# Mutating a minibinder against exodeoxyribonuclease

The target was exodeoxyribonuclease from Deinococci.

Target sequence: MRVVTLNVNGIRAAAAKGLADWLKDQKPDVICLQEVRCLPEQLPRELGKLEGYHAYWHPAEKAGYSGVGLLCREKPKDLQVGMGSDFDREGRFLRAVFDGYSVASVYVPSGSSGPVRQAEKMRFLGEFLPFLEGLEGENILCGDFNIAHKPIDLKNWKANQQNSGFLPEERAWIDDLLNAGYIDVFRELVGPEAVHYSWWSQRGQARAKNVGWRLDYHFSTPGLAGVAHSPRIHPEPLLSDHAPVVIDYAL

Starting binder sequence: MRRFRASRSFNGWIVEVDDATVFVFRDRRTGAFRPVAAEDDDDGSRELRSYLARNLDEVAAELEAVR

The predicted pose of the binder on its target:
Amino acid sequence: MRVVTLNVNGIRAAAAKGLADWLKDQKPDVICLQEVRCLPEQLPRELGKLEGYHAYWHPAEKAGYSGVGLLCREKPKDLQVGMGSDFDREGRFLRAVFDGYSVASVYVPSGSSGPVRQAEKMRFLGEFLPFLEGLEGENILCGDFNIAHKPIDLKNWKANQQNSGFLPEERAWIDDLLNAGYIDVFRELVGPEAVHYSWWSQRGQARAKNVGWRLDYHFSTPGLAGVAHSPRIHPEPLLSDHAPVVIDYAL
Amino acid sequence: MRRFRASRSFNGWIVEVDDATVFVFRDRRTGAFRPVAAEDDDDGSRELRSYLARNLDEVAAELEAVR
């Protein structure tokens, strides 16, 4: 089973950059999309009707903002829309339940626009961990968590210790998720010293200089992590300011 | 459409007719029942979704009665 996660930075823009053709070539079984930024009726035809996939969407109430999607080769047995909080107005969690496992598309709020949004990010994280701890069975949580876990997960870690995405309290939240029984599957497979990034600022020449961050994760329960293999991040072709993160699960 | 079956799901309801399946949830802000926004790969589920969207008041009463 192949699982892809991508923050598309607007699905209409990603479609114009060739997302549908890239997905057809990858042949994933589950596709987790974040930052969709449109209503379902505004979806590009080639992604709203990707042949062989059942597509599900949780948009934000605010037009052109946030939103998550799941495209599934197999029709799920059940769906979980949102986490049961007022953050569900922002369309940040969607979970598909299959036989013996689930896959979720996750979009944690960014705090980079200022202290008000950073406070909302921390409130989200405080609500999110107990919600995740309440999930039963084998789960894969895929998406943009807007946190670089350790210094190896970003190029300029020293300069970013006081910036959203690398704050001590944000990094501690990932530690708490792992202590709750989840595994950073990509990191587990590539080892503690491999440099991999999934996002680059559009400022300067950050992508060309590989001044990046690892913000996009597969966090899974132990049973799924134990059958995971073939981790990769695809910085090319340019589909988004994020790169797709792909992992195969031998199910 | 009076022949659908409904069962409780994790955050809502699973509505079925033959092989067609549509997931329904309750919007916490408005209290309204809504089909999950979807593009189904089968015509039966597309038709069922359209039916549910047009018949929300009748469907809501039936879904609330599901154990």

All structures and binding effects here were inferred by computation, not observed in an experiment.

## The binder's loops

The first mutant changed binder phenylalanine 10 to aspartate, aspartate 40 to leucine and aspartate 41 to proline. With these present, the predicted hold loosened greatly, and no reliable docked arrangement emerged.

Phe10 had rested against target Asp78 and Gln80, Asp40 had formed a salt bridge with target Lys75, and the Asp41 backbone had hydrogen-bonded to target His54. Charge repulsion, a missing bridge or proline's constrained backbone could each have hurt.

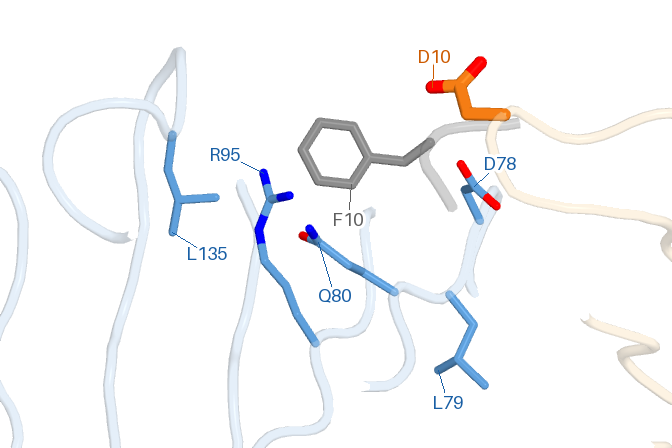
Phenylalanine 10 to aspartate, with the old side chain gray, the new one orange, and target residues including Asp78, Gln80 and Arg95 blue. Throughout, dashed lines are the polar contacts of just the one model drawn; the description keeps to bonds found in a majority of the models.

The next mutant changed only aspartate 41 to valine, and my word for the prediction was worse, by a wide margin. Asp41 had touched target Gly52 and His54, whereas the mutant could not be placed with confidence. A branched, nonpolar residue may have suited this loop poorly. The starting design remained the incumbent.

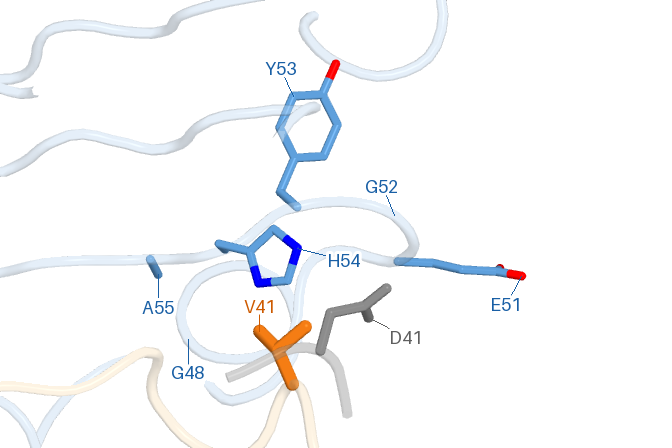
Aspartate 41 to valine, beside target Gly52, Tyr53 and His54.

## The binder's strands

As for phenylalanine 25 to glutamine, on the third strand, the binder ended up with far better predicted binding, and this mutant became the incumbent.

Both side chains touched target Val81, so that contact did not explain the gain. Nearby, binder Asp27 no longer sat close to target Glu61, nor binder Arg29 to target Arg89. Relief of like-charge repulsion may have helped, although binder Arg28 now approached Arg89 instead. Binder Asp41 also gained a hydrogen bond to the backbone of target Gly52.

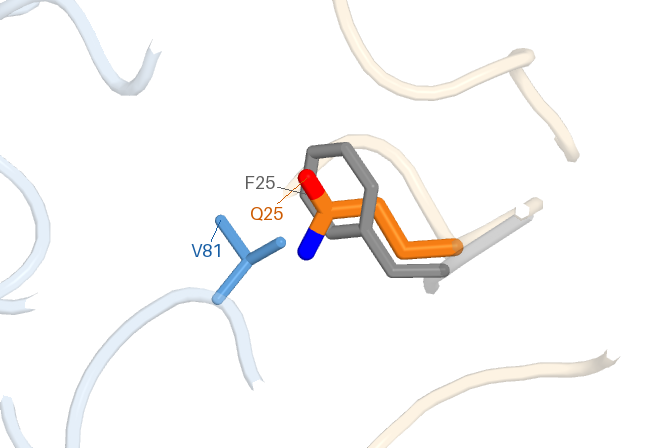
Phenylalanine 25 to glutamine, next to target Val81.

Once serine 9 was changed to histidine on the first strand, the modelled grip was far looser than the incumbent's. Ser9 had hydrogen-bonded to target Asp78, and the mutant had no dependable pose. The larger ring probably could not fit where the small hydroxyl had.

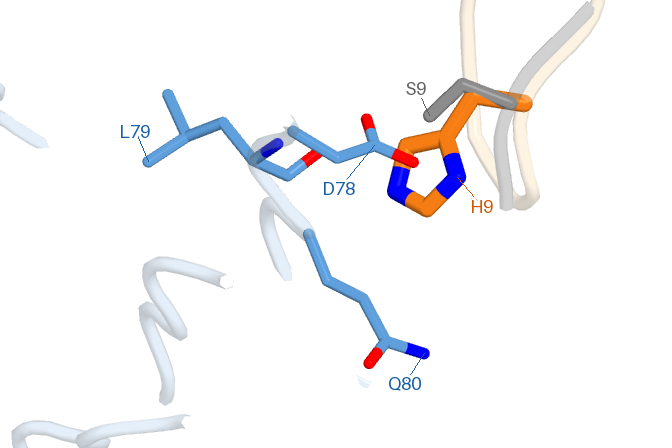
Serine 9 to histidine, overlaid on the incumbent's pose near target Asp78, Leu79 and Gln80.

With phenylalanine 23 changed to tyrosine on the third strand, the expected hold weakened sharply. Phe23 had nestled against target Tyr56 and the stretch from Pro76 to Leu79. Tyrosine gained a hydrogen bond to the Pro76 backbone but lost the packing against Pro76 and Lys77. Accommodating the hydroxyl apparently cost more than the new bond repaid.

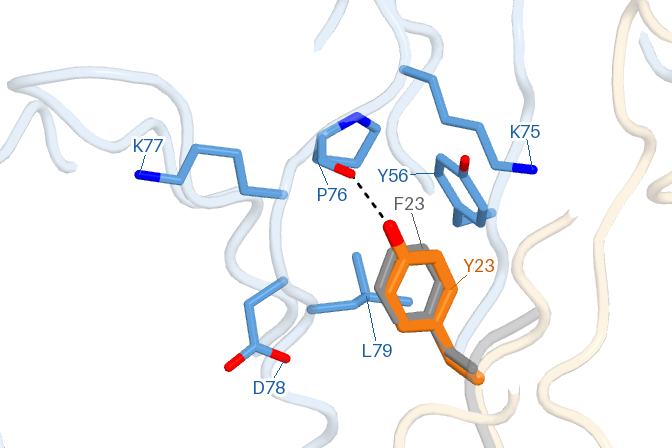
Phenylalanine 23 to tyrosine, among target Tyr56 and Lys75 through Leu79.

## The loop along the target's His54 to Trp57 strand

If I had to sum up the prediction for aspartate 41 to glutamate, it would be much worse. Glutamate kept the charge and the hydrogen bond to target Gly52, but the packing against target Tyr53 and His54 went, as did the backbone bond to His54. Binder Ala37 also stopped resting on target Trp57, suggesting that the extra methylene disturbed the loop more widely.

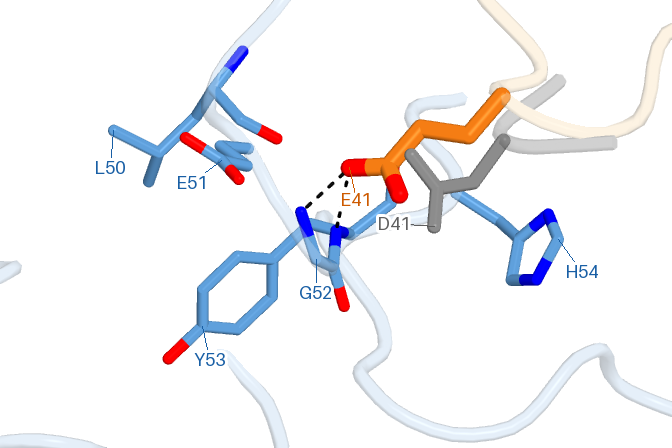
Aspartate 41 to glutamate, with target Gly52, Tyr53 and His54.

As for aspartate 41 to valine, now tried alongside Gln25, predicted binding ended up far below the incumbent's. Again no trustworthy pose appeared. Taken with the glutamate result, this suggested that the site by target Gly52 and His54 needed both aspartate's length and its polarity.

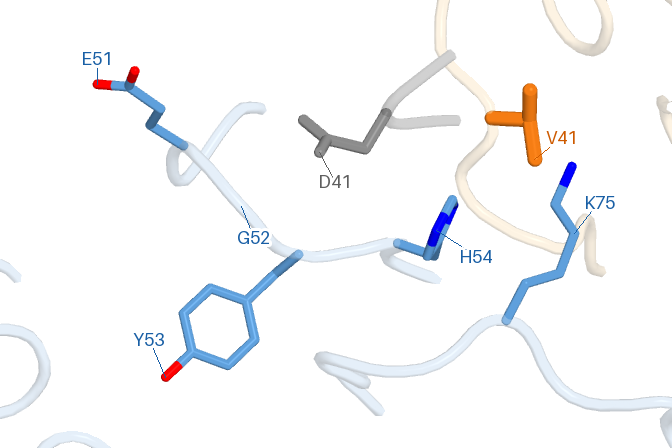
Aspartate 41 to valine, laid onto the incumbent's pose by target Gly52, Tyr53 and His54.

Once alanine 37 was changed to tyrosine, the binder was predicted to grip more tightly, and this mutant took over as incumbent. Tyr37 preserved the backbone hydrogen bond with target Trp57 and the contacts with target Pro40 and Trp57, while also reaching Pro59. Aromatic rings sit well against proline, so fuller coverage of this patch was a plausible cause. Binder Arg28 also gained a salt bridge with target Glu61 and contact with target Asp88.

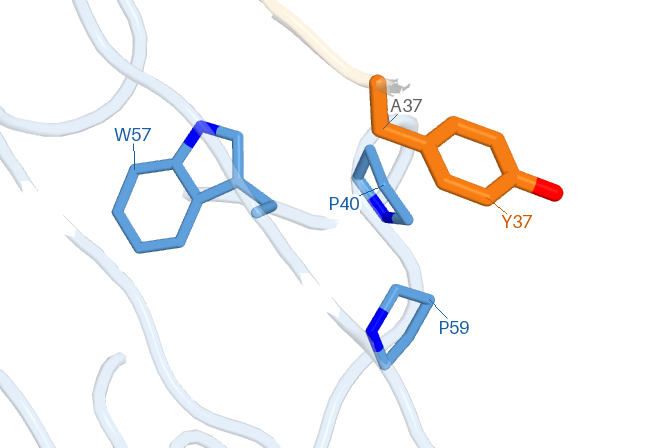
Alanine 37 to tyrosine, against target Pro40, Trp57 and Pro59.

With phenylalanine 10 to leucine, arginine 29 to lysine and tyrosine 37 to phenylalanine all present, the computed hold loosened. Leu10 gained a backbone hydrogen bond to target Asp78 but no longer reached target Val97. Lys29 traded packing and a hydrogen bond at target Glu61 for a salt bridge, while Phe37 kept tyrosine's contacts. Elsewhere, binder Asp41 lost its backbone bond to target His54. No single mutation could be blamed.

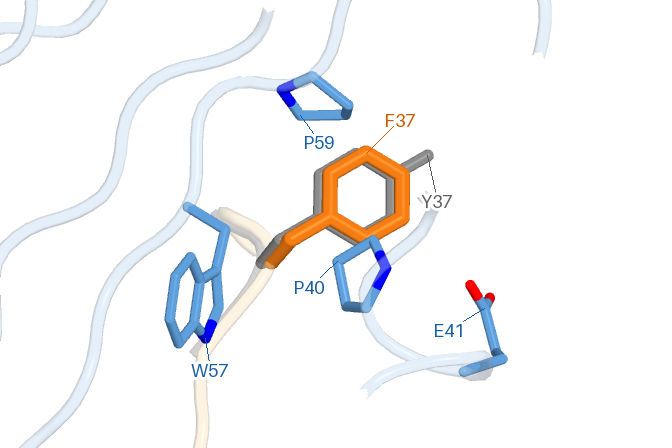
Tyrosine 37 to phenylalanine, with target Pro40, Glu41, Trp57 and Pro59.

For glutamate 39 to phenylalanine, the prediction in a word was worse, and severely so. Glu39 had lain against target Lys49 and paired its backbone with target Ala55, but the mutant found no convincing placement. The old contacts offered no clear reason for so large a loss.

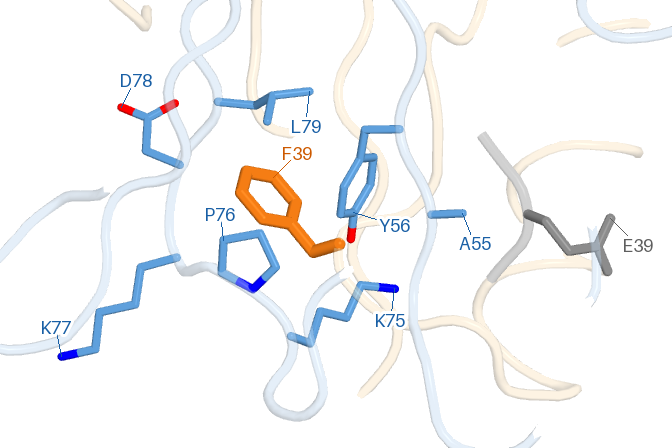
Glutamate 39 to phenylalanine, superposed on the incumbent's pose near target Ala55, Tyr56 and Lys75.

## The third strand and the loops beyond it

As for threonine 21 to tyrosine, arginine 28 to tyrosine and glutamate 39 to phenylalanine together, the binder ended up binding better in the model. All three were carried into the new incumbent.

Tyr21 kept the backbone hydrogen bond to target Lys75, leaned against that residue and bonded to the backbone of target Pro76. Tyr28 gave up arginine's salt bridge and its contact with target Asp88, instead touching target Glu61 and hydrogen-bonding to the backbones of Pro59 and Glu61. Phe39 retained the contacts with target Lys49 and Ala55. Since Phe39 alone had fared badly, its effect seemed to depend on one or both new tyrosines.

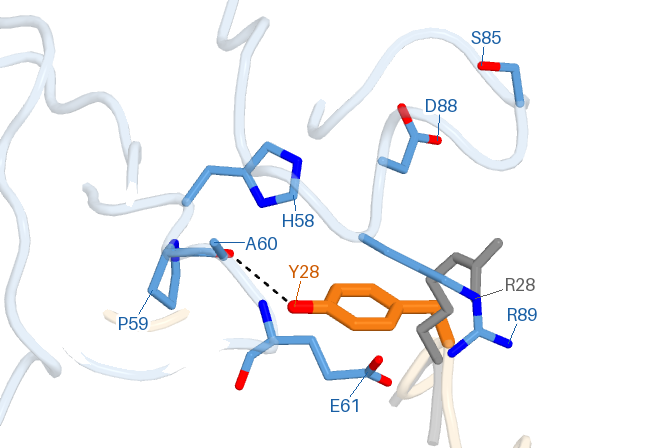
Arginine 28 to tyrosine, near target Pro59, Glu61, Asp88 and Arg89.

Once tyrosine 37 was returned to alanine, the expected grip was far looser than the incumbent's, with no credible docking. A methyl group could hardly replace a ring spanning target Pro40, Trp57 and Pro59. Earlier designs had docked with Ala37, so this background apparently relied more on the ring.

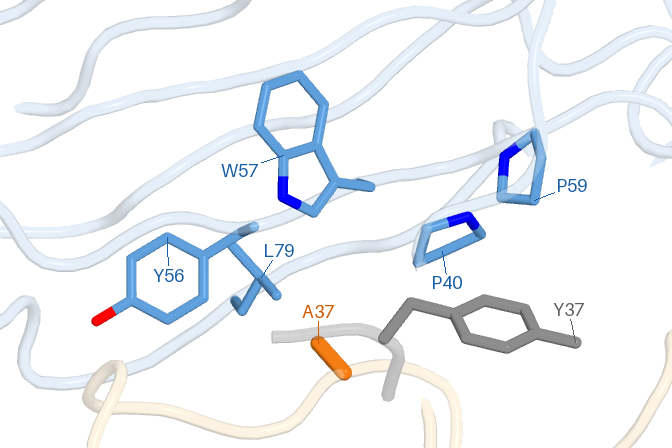
Tyrosine 37 to alanine, beside target Pro40, Trp57 and Pro59.

With phenylalanine 39 changed to leucine, the predicted hold slackened greatly. The backbone bond to target Ala55 survived, but the residue touched target Gly48 instead of Lys49. Binder Ser9 also lost its bond to target Asp78, and binder Asp41 its contact with target Tyr53. Hydrophobicity alone seemed insufficient here.

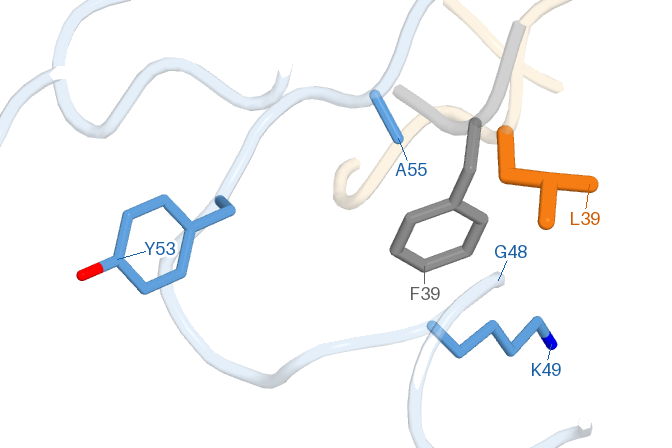
Phenylalanine 39 to leucine, with target Gly48, Lys49, Tyr53 and Ala55.

## Around target Lys75

My summary of tyrosine 21 to threonine, tyrosine 28 to arginine and aspartate 40 to threonine was far worse predicted binding. The complex could not be modelled reliably. This mutant removed both tyrosines that had accompanied Phe39, along with the charge Asp40 offered target Lys75, and either loss might have sufficed.

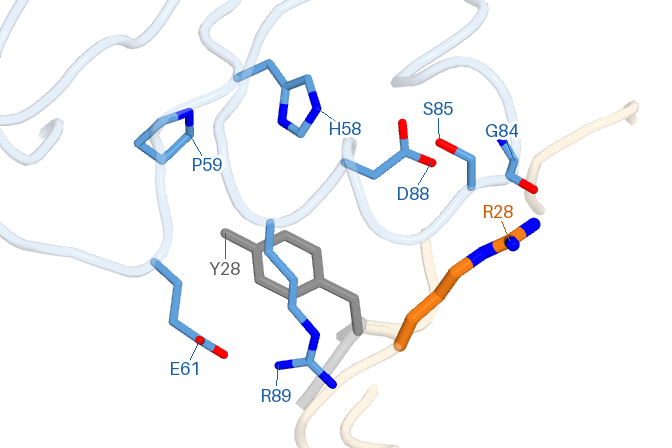
Tyrosine 28 to arginine, overlaid on the incumbent's pose by target Pro59, Glu61 and Arg89.

As for aspartate 40 to tyrosine alone, computed binding ended up far worse, and the binder's position was uncertain. A bulky, neutral ring could not reproduce the salt bridge with target Lys75, which was a likely cause.

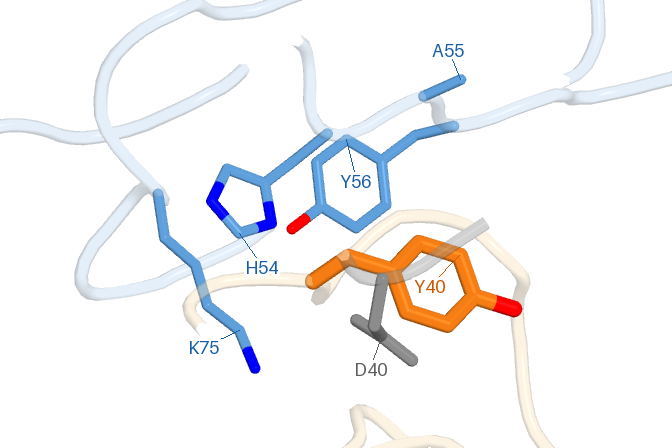
Aspartate 40 to tyrosine, set on the incumbent's pose near target His54, Tyr56 and Lys75.

Once tyrosine 28 to phenylalanine, aspartate 41 to histidine and serine 45 to aspartate were combined, the predicted grip fell far below the incumbent's, without a settled pose. Position 28 lost the hydroxyl suited to bonding with the target backbone, and position 41 received a ring beside target His54. Ser45, on the binder's helix, had hydrogen-bonded to target Lys75, and an aspartate there may have crowded the binder's acidic Asp40 and Asp42. These effects could not be separated.

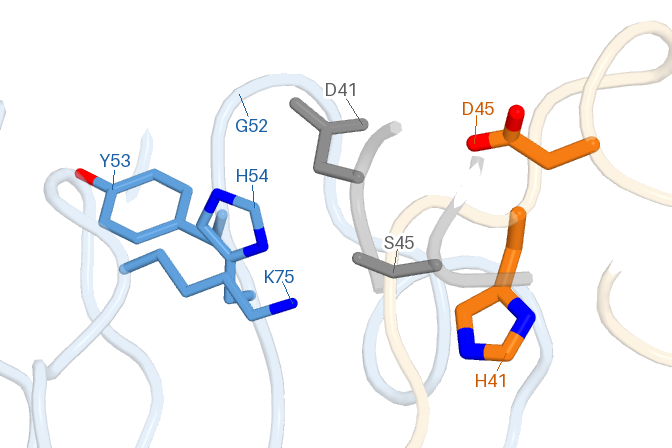
Aspartate 41 to histidine and serine 45 to aspartate, laid onto the incumbent's pose with target Gly52, Tyr53, His54 and Lys75.

With phenylalanine 10 to glutamine, aspartate 40 to threonine and aspartate 41 to histidine in place, the modelled hold loosened drastically. No binding arrangement was well supported. The mutant gave up the ring against target Asp78, Gln80 and Val97, an acid facing target Lys75 and the short side chain by target His54, any of which could have mattered.

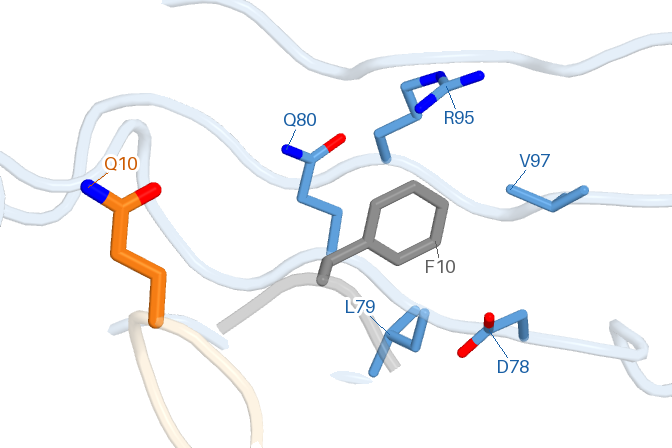
Phenylalanine 10 to glutamine, superposed on the incumbent's pose beside target Asp78, Gln80 and Val97.

If I had to give aspartate 40 to serine a word, it would be worse, with a large predicted loss and no secure pose. Small, polar serine had fared badly just as bulky tyrosine had, which pointed to the missing charge opposite target Lys75 more than to size.

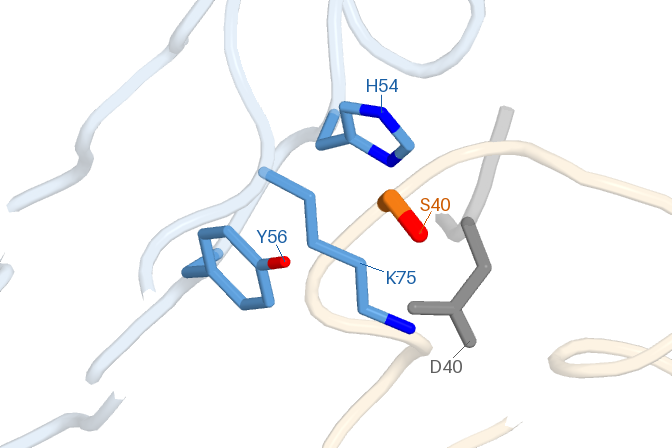
Aspartate 40 to serine, placed on the incumbent's pose near target His54, Tyr56 and Lys75.

## What this target wanted from a binder

The best design carried Tyr21, Gln25, Tyr28, Tyr37 and Phe39, and was predicted to bind far better than the start, with a confidently modelled interface.

Its sequence: MRRFRASRSFNGWIVEVDDAYVFVQRDYRTGAFRPVYAFDDDDGSRELRSYLARNLDEVAAELEAVR

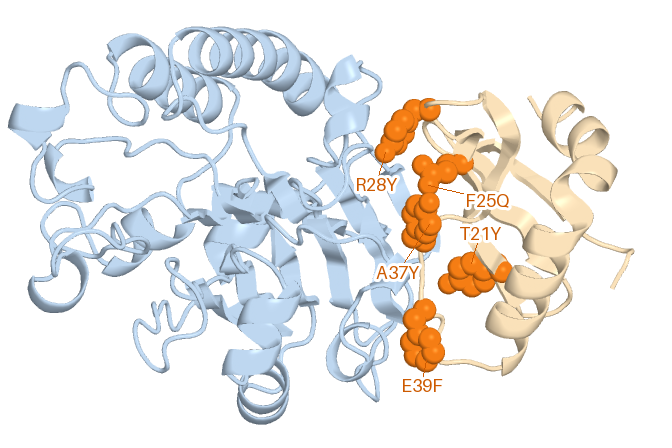
The whole final complex, with the target pale blue, the binder pale orange and the side chains that differ from the start as orange spheres.

The predictions favored a binder loop whose backbone bonded to target His54, Ala55 and Trp57, supported by aromatic side chains. Binder Tyr37 covered target Pro40, Trp57 and Pro59, while binder Phe23 lay against target Tyr56 and Pro76 through Leu79. Binder Phe10 reached target Val97, though it was never mutated alone. Tyr21, Tyr28 and Phe39 were favored as a set. Rings were not preferred everywhere, since glutamine far outdid phenylalanine at binder position 25.

Among the binder's polar residues, the predictions favored a small hydroxyl at position 9 for target Asp78, aspartate at 41 for target Gly52 through His54, and a negative charge at 40, which joined Asp42 and Ser45 around target Lys75. They argued against neutral residues at 40, longer or branched ones at 41, histidine at 9, a hydroxyl on Phe23, alanine at 37, leucine at 39, and Phe39 without the accompanying tyrosines at 21 and 28.